Client: The target is a GNAT family acetyltransferase from Rhodospirillales: MKIIGFRAEHLENLTLQPAQSDMARYMSQSYGTALAQSGNAFTAIKGGRVLGCAGVELIWANRGIAWSLLGKMTGPEMLGIHRRVSEFLNKQSLRRIEMTVDAAHTAGHRWARMLGFQLEGRLQAYTPEGRDCDLYARIKR

The starting design is an 84-residue minibinder: SEERLNEFEEKLERLYRRARKTKDKKKFRLFRKYYRQARRKLRRLKDNPELRSEEAIENLEDDLDDLEDIADAIDEGEDLSPFL

What does the site look like?

Consultant: All structures and outcomes here are computed predictions, untested by experiment. The target offers a helical patch of Pro76, Met78, Leu79, His82 and Met114, bordered by positively charged Lys46, Arg83, Arg84 and Arg110. The binder meets it mainly with helix 3 and the following loop. Binder Asp66, Asp69, Glu76 and Glu78 form salt bridges, while Leu80, Pro82 and Phe83 rest on the patch.

Client: What does Tyr34Ala/Asp65Glu do to the binder?

Consultant: It scores far below the start, with no reliable placement on the target. Tyr34, in helix 2, lies against target Pro76, whereas Asp65, in helix 3, only grazes target Met1. Losing the ring may be the cost, but neither replacement is tested alone.

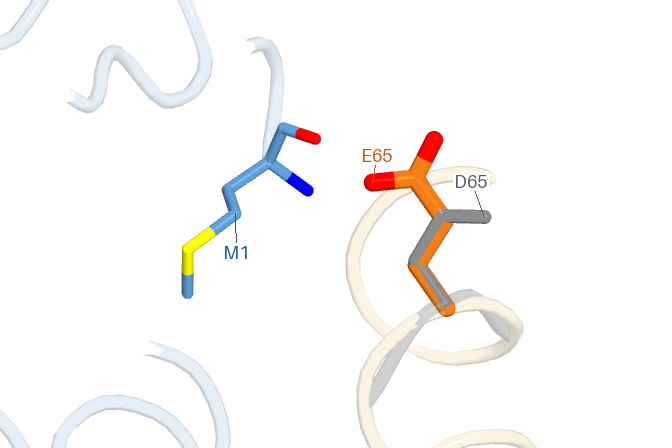
Asp65Glu near target Met1, with the old side chain gray, the new one orange and the target blue. Here and below, any dashes link polar atoms that lie close in one sampled model; the text follows the consensus of the predictions, so the two can differ.

Client: And Asp69Tyr/Pro82Phe?

Consultant: Predicted affinity falls relative to the start. Position 69, in helix 3, trades its salt bridge to target Arg84 for packing against target Leu79 and Arg83. Phe82 keeps proline's contact with target Met114 and adds target Met78, Ala107, Arg110 and Trp111. The extra packing may not repay the lost charge pair.

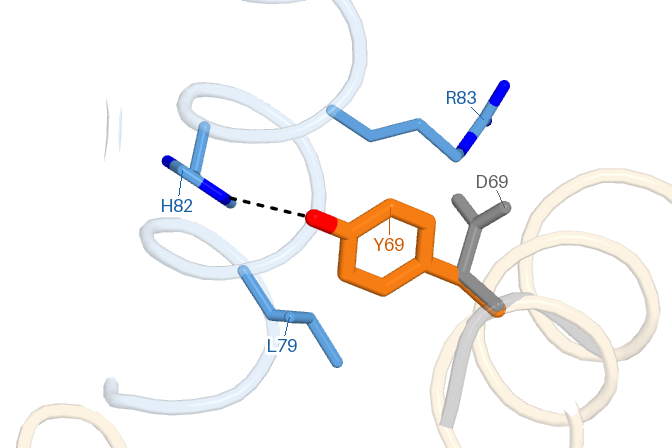
Asp69Tyr with target Leu79, His82 and Arg83, the old binder overlaid on the new pose.

Client: How about Asp62Ile/Asp69Ile?

Consultant: Predicted binding is greatly reduced, and the complex becomes uncertain. Asp62, in helix 3, normally touches target Lys46, and Asp69 pairs with target Arg84. Nonpolar isoleucines plausibly suit these positive neighbors poorly.

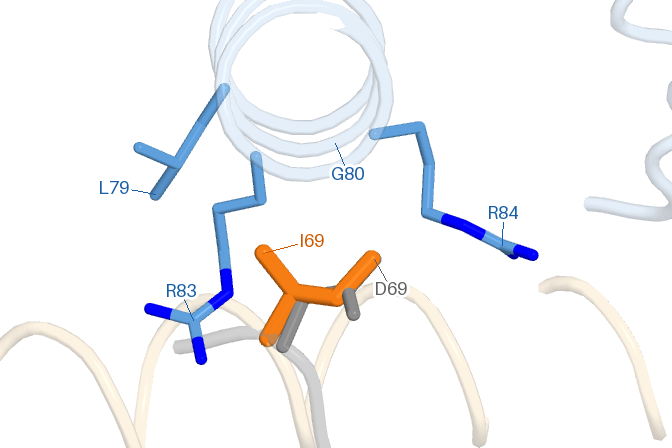
Asp69Ile with target Leu79, Gly80, Arg83 and Arg84.

Client: What about Asp69Lys/Ser81Asp?

Consultant: This variant scores far below the start and has no dependable pose. Loop residue Ser81 has no lasting target contact to lose, so I suspect Lys69, which puts a positive charge opposite target Arg84.

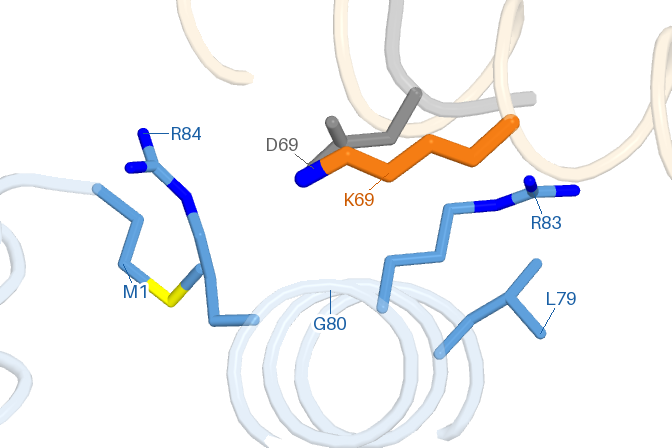
Asp69Lys with target Leu79, Arg83 and Arg84.

Client: How does Ile70His/Phe83Arg fare?

Consultant: Predicted affinity falls steeply, leaving no clear binding mode. In the start, Ile70 of helix 3 touches target Pro76, and Phe83 nestles among target Met78, Leu79, His82 and Met114. Polar or charged replacements are probably costly to bury there.

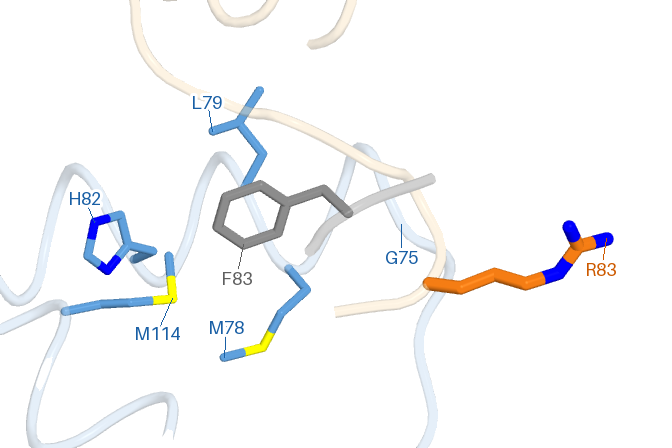
Phe83Arg overlaid on the earlier pose, with target Met78, Leu79, His82 and Met114.

Client: And Asp69His/Leu80Arg?

Consultant: It scores far below the start and cannot be placed with confidence. It removes both the acid that pairs with target Arg84 and the leucine that covers target Leu79. Either loss could matter.

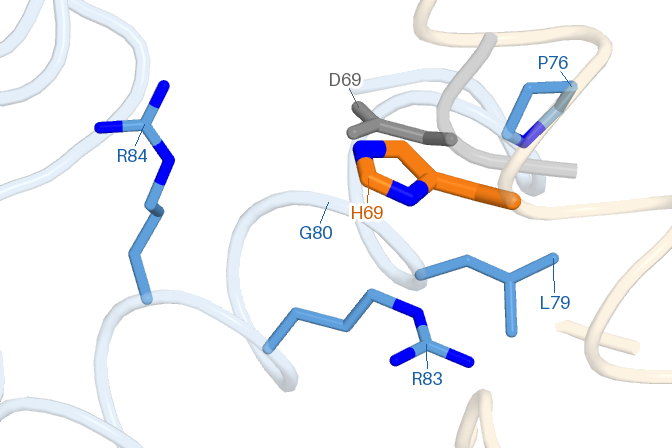
Asp69His with target Pro76, Leu79, Arg83 and Arg84.

Client: What happens with Asp62Asn/Pro82Glu?

Consultant: Predicted binding is improved, making this the current lead. Asn62 stays against target Lys46. Glu82 retains the contact with target Met114 and adds a salt bridge to target Arg110, a plausible source of the gain. Other contacts shift too: binder Asp72 pairs with target Arg83, and binder Leu84 settles on target Gly75 and Pro76 as binder Ile70 leaves that proline.

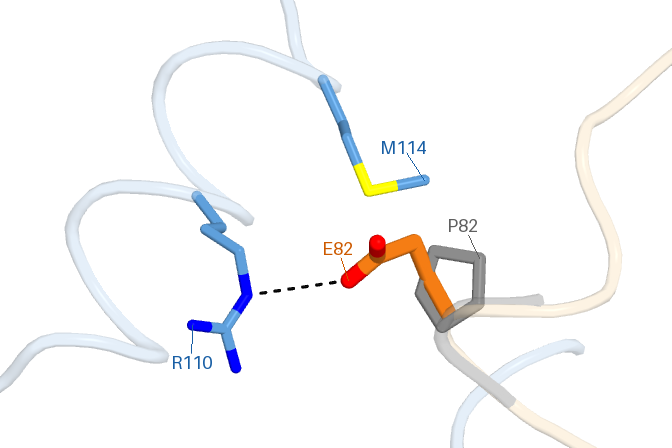
Pro82Glu with target Arg110 and Met114.

Client: On that background, what does Glu78Lys/Phe83Trp do?

Consultant: Predicted affinity falls sharply. Binder Glu78 now only brushes target His82 and Arg83, and lysine makes no stable contact. Trp83 keeps phenylalanine's partners and adds target Trp111. The contacts don't explain the drop, though charge repulsion or an oversized ring might.

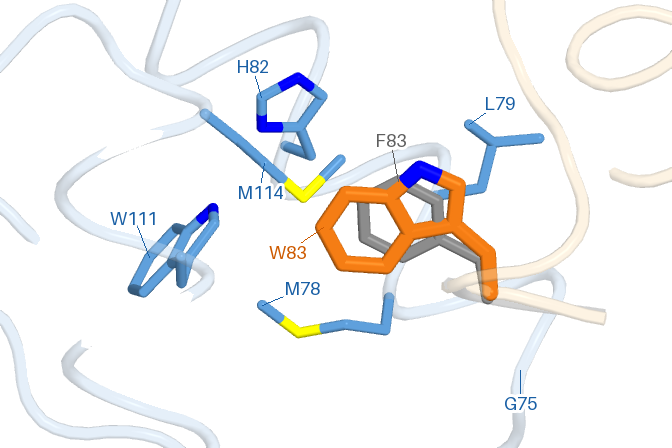
Phe83Trp with target Met78, Leu79, His82, Trp111 and Met114.

Client: How about Leu60Ile/Asp66Glu?

Consultant: It scores above the current lead and takes its place. Position 60, in helix 3, has no persistent target contact either way. Glu66 preserves the salt bridge to target Lys46 and the packing against target Pro76, although it nears negative target Glu77. Binder Glu82 also gains packing against target Arg110. Glu66's longer reach may help, but the contacts leave the cause open.

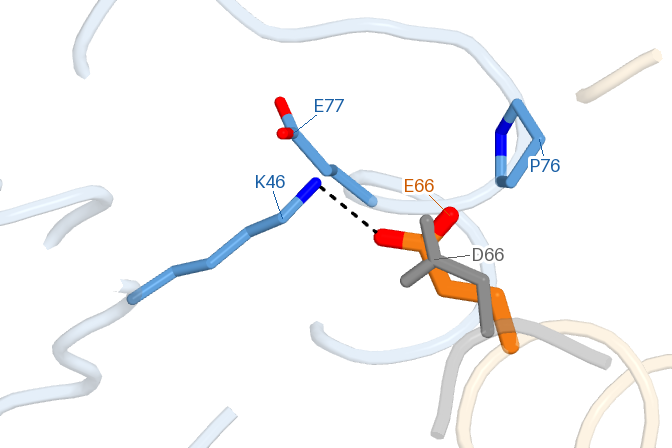
Asp66Glu with target Lys46, Pro76 and Glu77.

Client: And Glu82Gln/Phe83Ile?

Consultant: Predicted binding is much reduced. Gln82 still touches target Arg110 and Met114 but loses the salt bridge. Ile83 has phenylalanine's neighbors, yet may fill the space less well than a flat ring. Binder Glu78 also loses a hydrogen bond it makes to target His82 in the current lead.

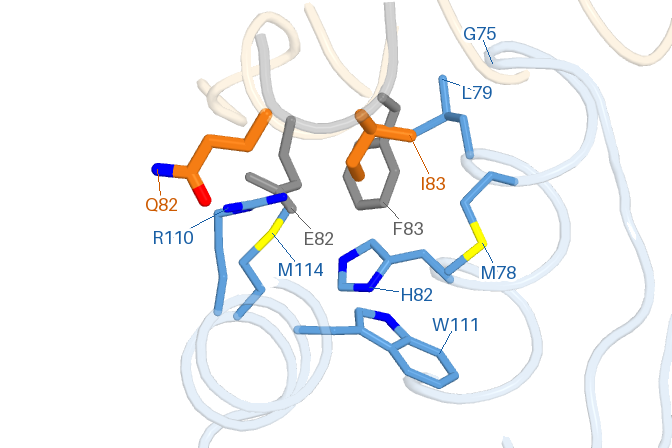
Glu82Gln/Phe83Ile with target Met78, Leu79, His82, Arg110 and Met114.

Client: What comes of Ala73Ser/Glu78Met?

Consultant: Predicted affinity rises, and this variant becomes the current lead. Position 73, in helix 3, exchanges packing against target Leu79 for a hydrogen bond to target Arg83. Binder Met78 lies against target His82, replacing glutamate's hydrogen bond. A small hydroxyl suits arginine, and methionine can mold itself to a ring, so either could contribute.

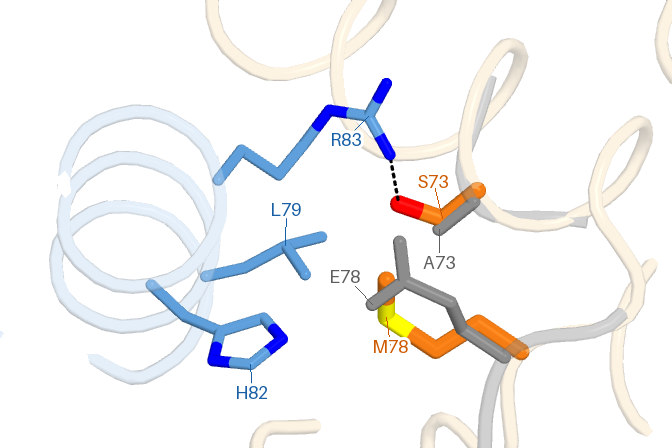
Ala73Ser/Glu78Met with target Leu79, His82 and Arg83.

Client: What about Glu66Trp/Leu80Met?

Consultant: That scores far below the current lead, without a trustworthy pose. Tryptophan cannot reproduce Glu66's salt bridge to target Lys46, and methionine may fit target Leu79 less well than leucine does.

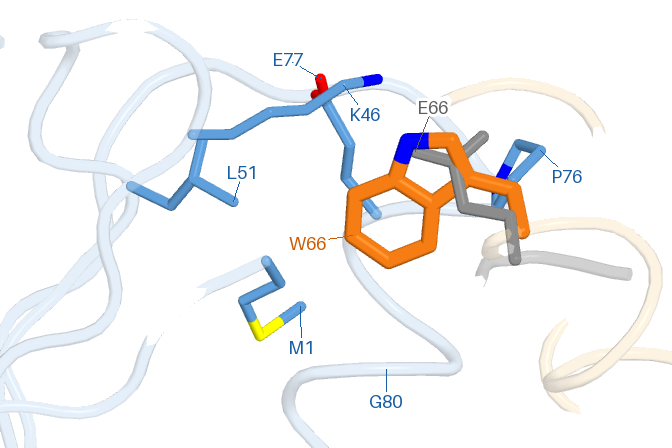
Glu66Trp with target Lys46, Pro76 and Glu77.

Client: And Asn62Asp/Phe83Tyr?

Consultant: Predicted binding is strongly reduced. Asp62 stays against target Lys46 and adds a hydrogen bond to the backbone of target Met1. Tyr83 keeps target Met78 and reaches target Ala107, but loses target Leu79, His82 and Met114. Its hydroxyl may be hard to accommodate where phenylalanine sits.

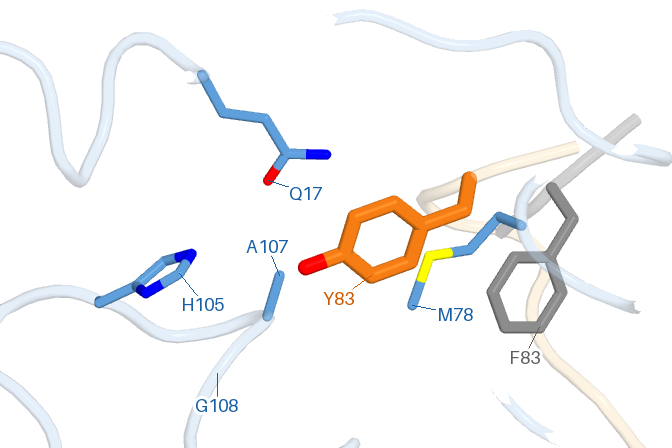
Phe83Tyr with target Met78 and Ala107, the old binder overlaid on the new pose.

Client: How does Glu66Tyr/Met78Thr do?

Consultant: Predicted affinity falls a long way, and the binder's placement is unresolved. Again an aromatic replaces the acid facing target Lys46, while threonine may be too short to match methionine's contact with target His82.

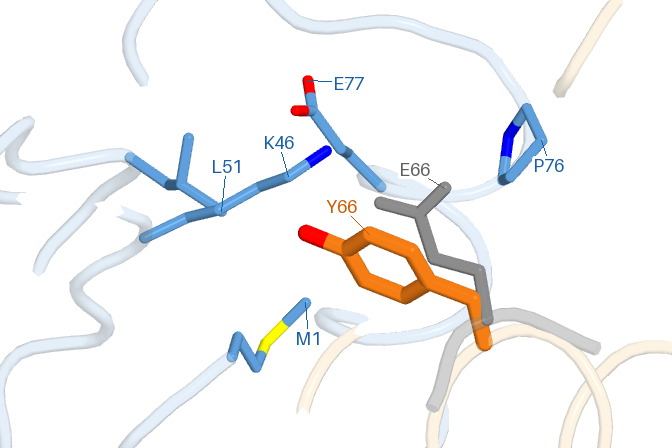
Glu66Tyr with target Lys46, Pro76 and Glu77.

Client: What about Met78Arg/Glu82Leu?

Consultant: It scores far below the current lead, and no convincing complex emerges. Leucine forfeits the salt bridge to target Arg110. Arginine replaces the methionine resting on target His82 and may be repelled by target Arg83.

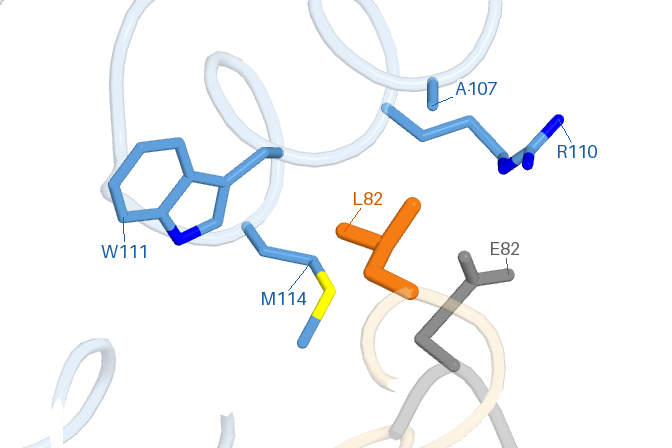
Glu82Leu with target Ala107, Arg110, Trp111 and Met114.

Client: And Asn62Asp/Asp72Asn?

Consultant: Predicted binding is essentially unchanged, so the current lead stays. Asp62 again touches target Lys46 and gains the backbone hydrogen bond to target Met1. Position 72, in helix 3, only skims target Arg83 with either residue. This suggests that Phe83Tyr drives the loss in Asn62Asp/Phe83Tyr, and Pro82Glu the gain in Asp62Asn/Pro82Glu.

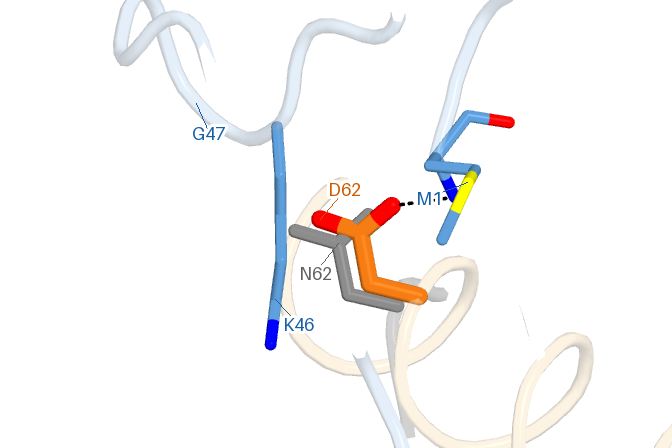
Asn62Asp with target Met1, Lys46 and Gly47.

Client: Which design is best overall?

Consultant: The one carrying Leu60Ile/Asp62Asn/Asp66Glu/Ala73Ser/Glu78Met/Pro82Glu. It scores far above the start and has a confidently predicted interface: SEERLNEFEEKLERLYRRARKTKDKKKFRLFRKYYRQARRKLRRLKDNPELRSEEAIENIENDLDELEDIADSIDEGMDLSEFL

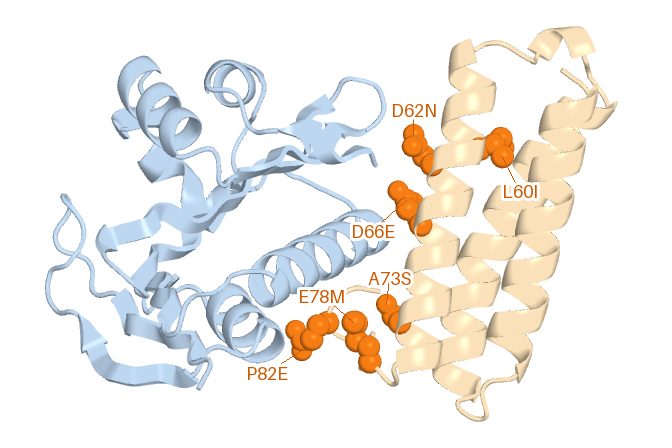
The final complex, with the target pale blue, the binder pale orange and side chains that differ from the start as orange spheres.

Client: So what does this target want from a binder?

Consultant: The predictions favor a nonpolar center bordered by acids, although paired replacements make each position's role an inference. At the center, keep binder Phe83 among target Met78, Leu79, His82 and Met114. Around it, binder Ile70 and Leu80 cover target Leu79, binder Tyr34 and Leu84 cover target Pro76, and binder Met78 meets target His82.

At the border, the favored binder has Glu66 for target Lys46, Asp69 for target Arg83 and Arg84, and Glu82 for target Arg110. Its Glu76 and small, polar Ser73 also engage target Arg83, while position 62 appears to accept asparagine or aspartate.

The predictions argue against removing the acids at binder positions 66, 69 and 82, putting positive charges at 69, 78 or 80, or exchanging Phe83, even for another aromatic.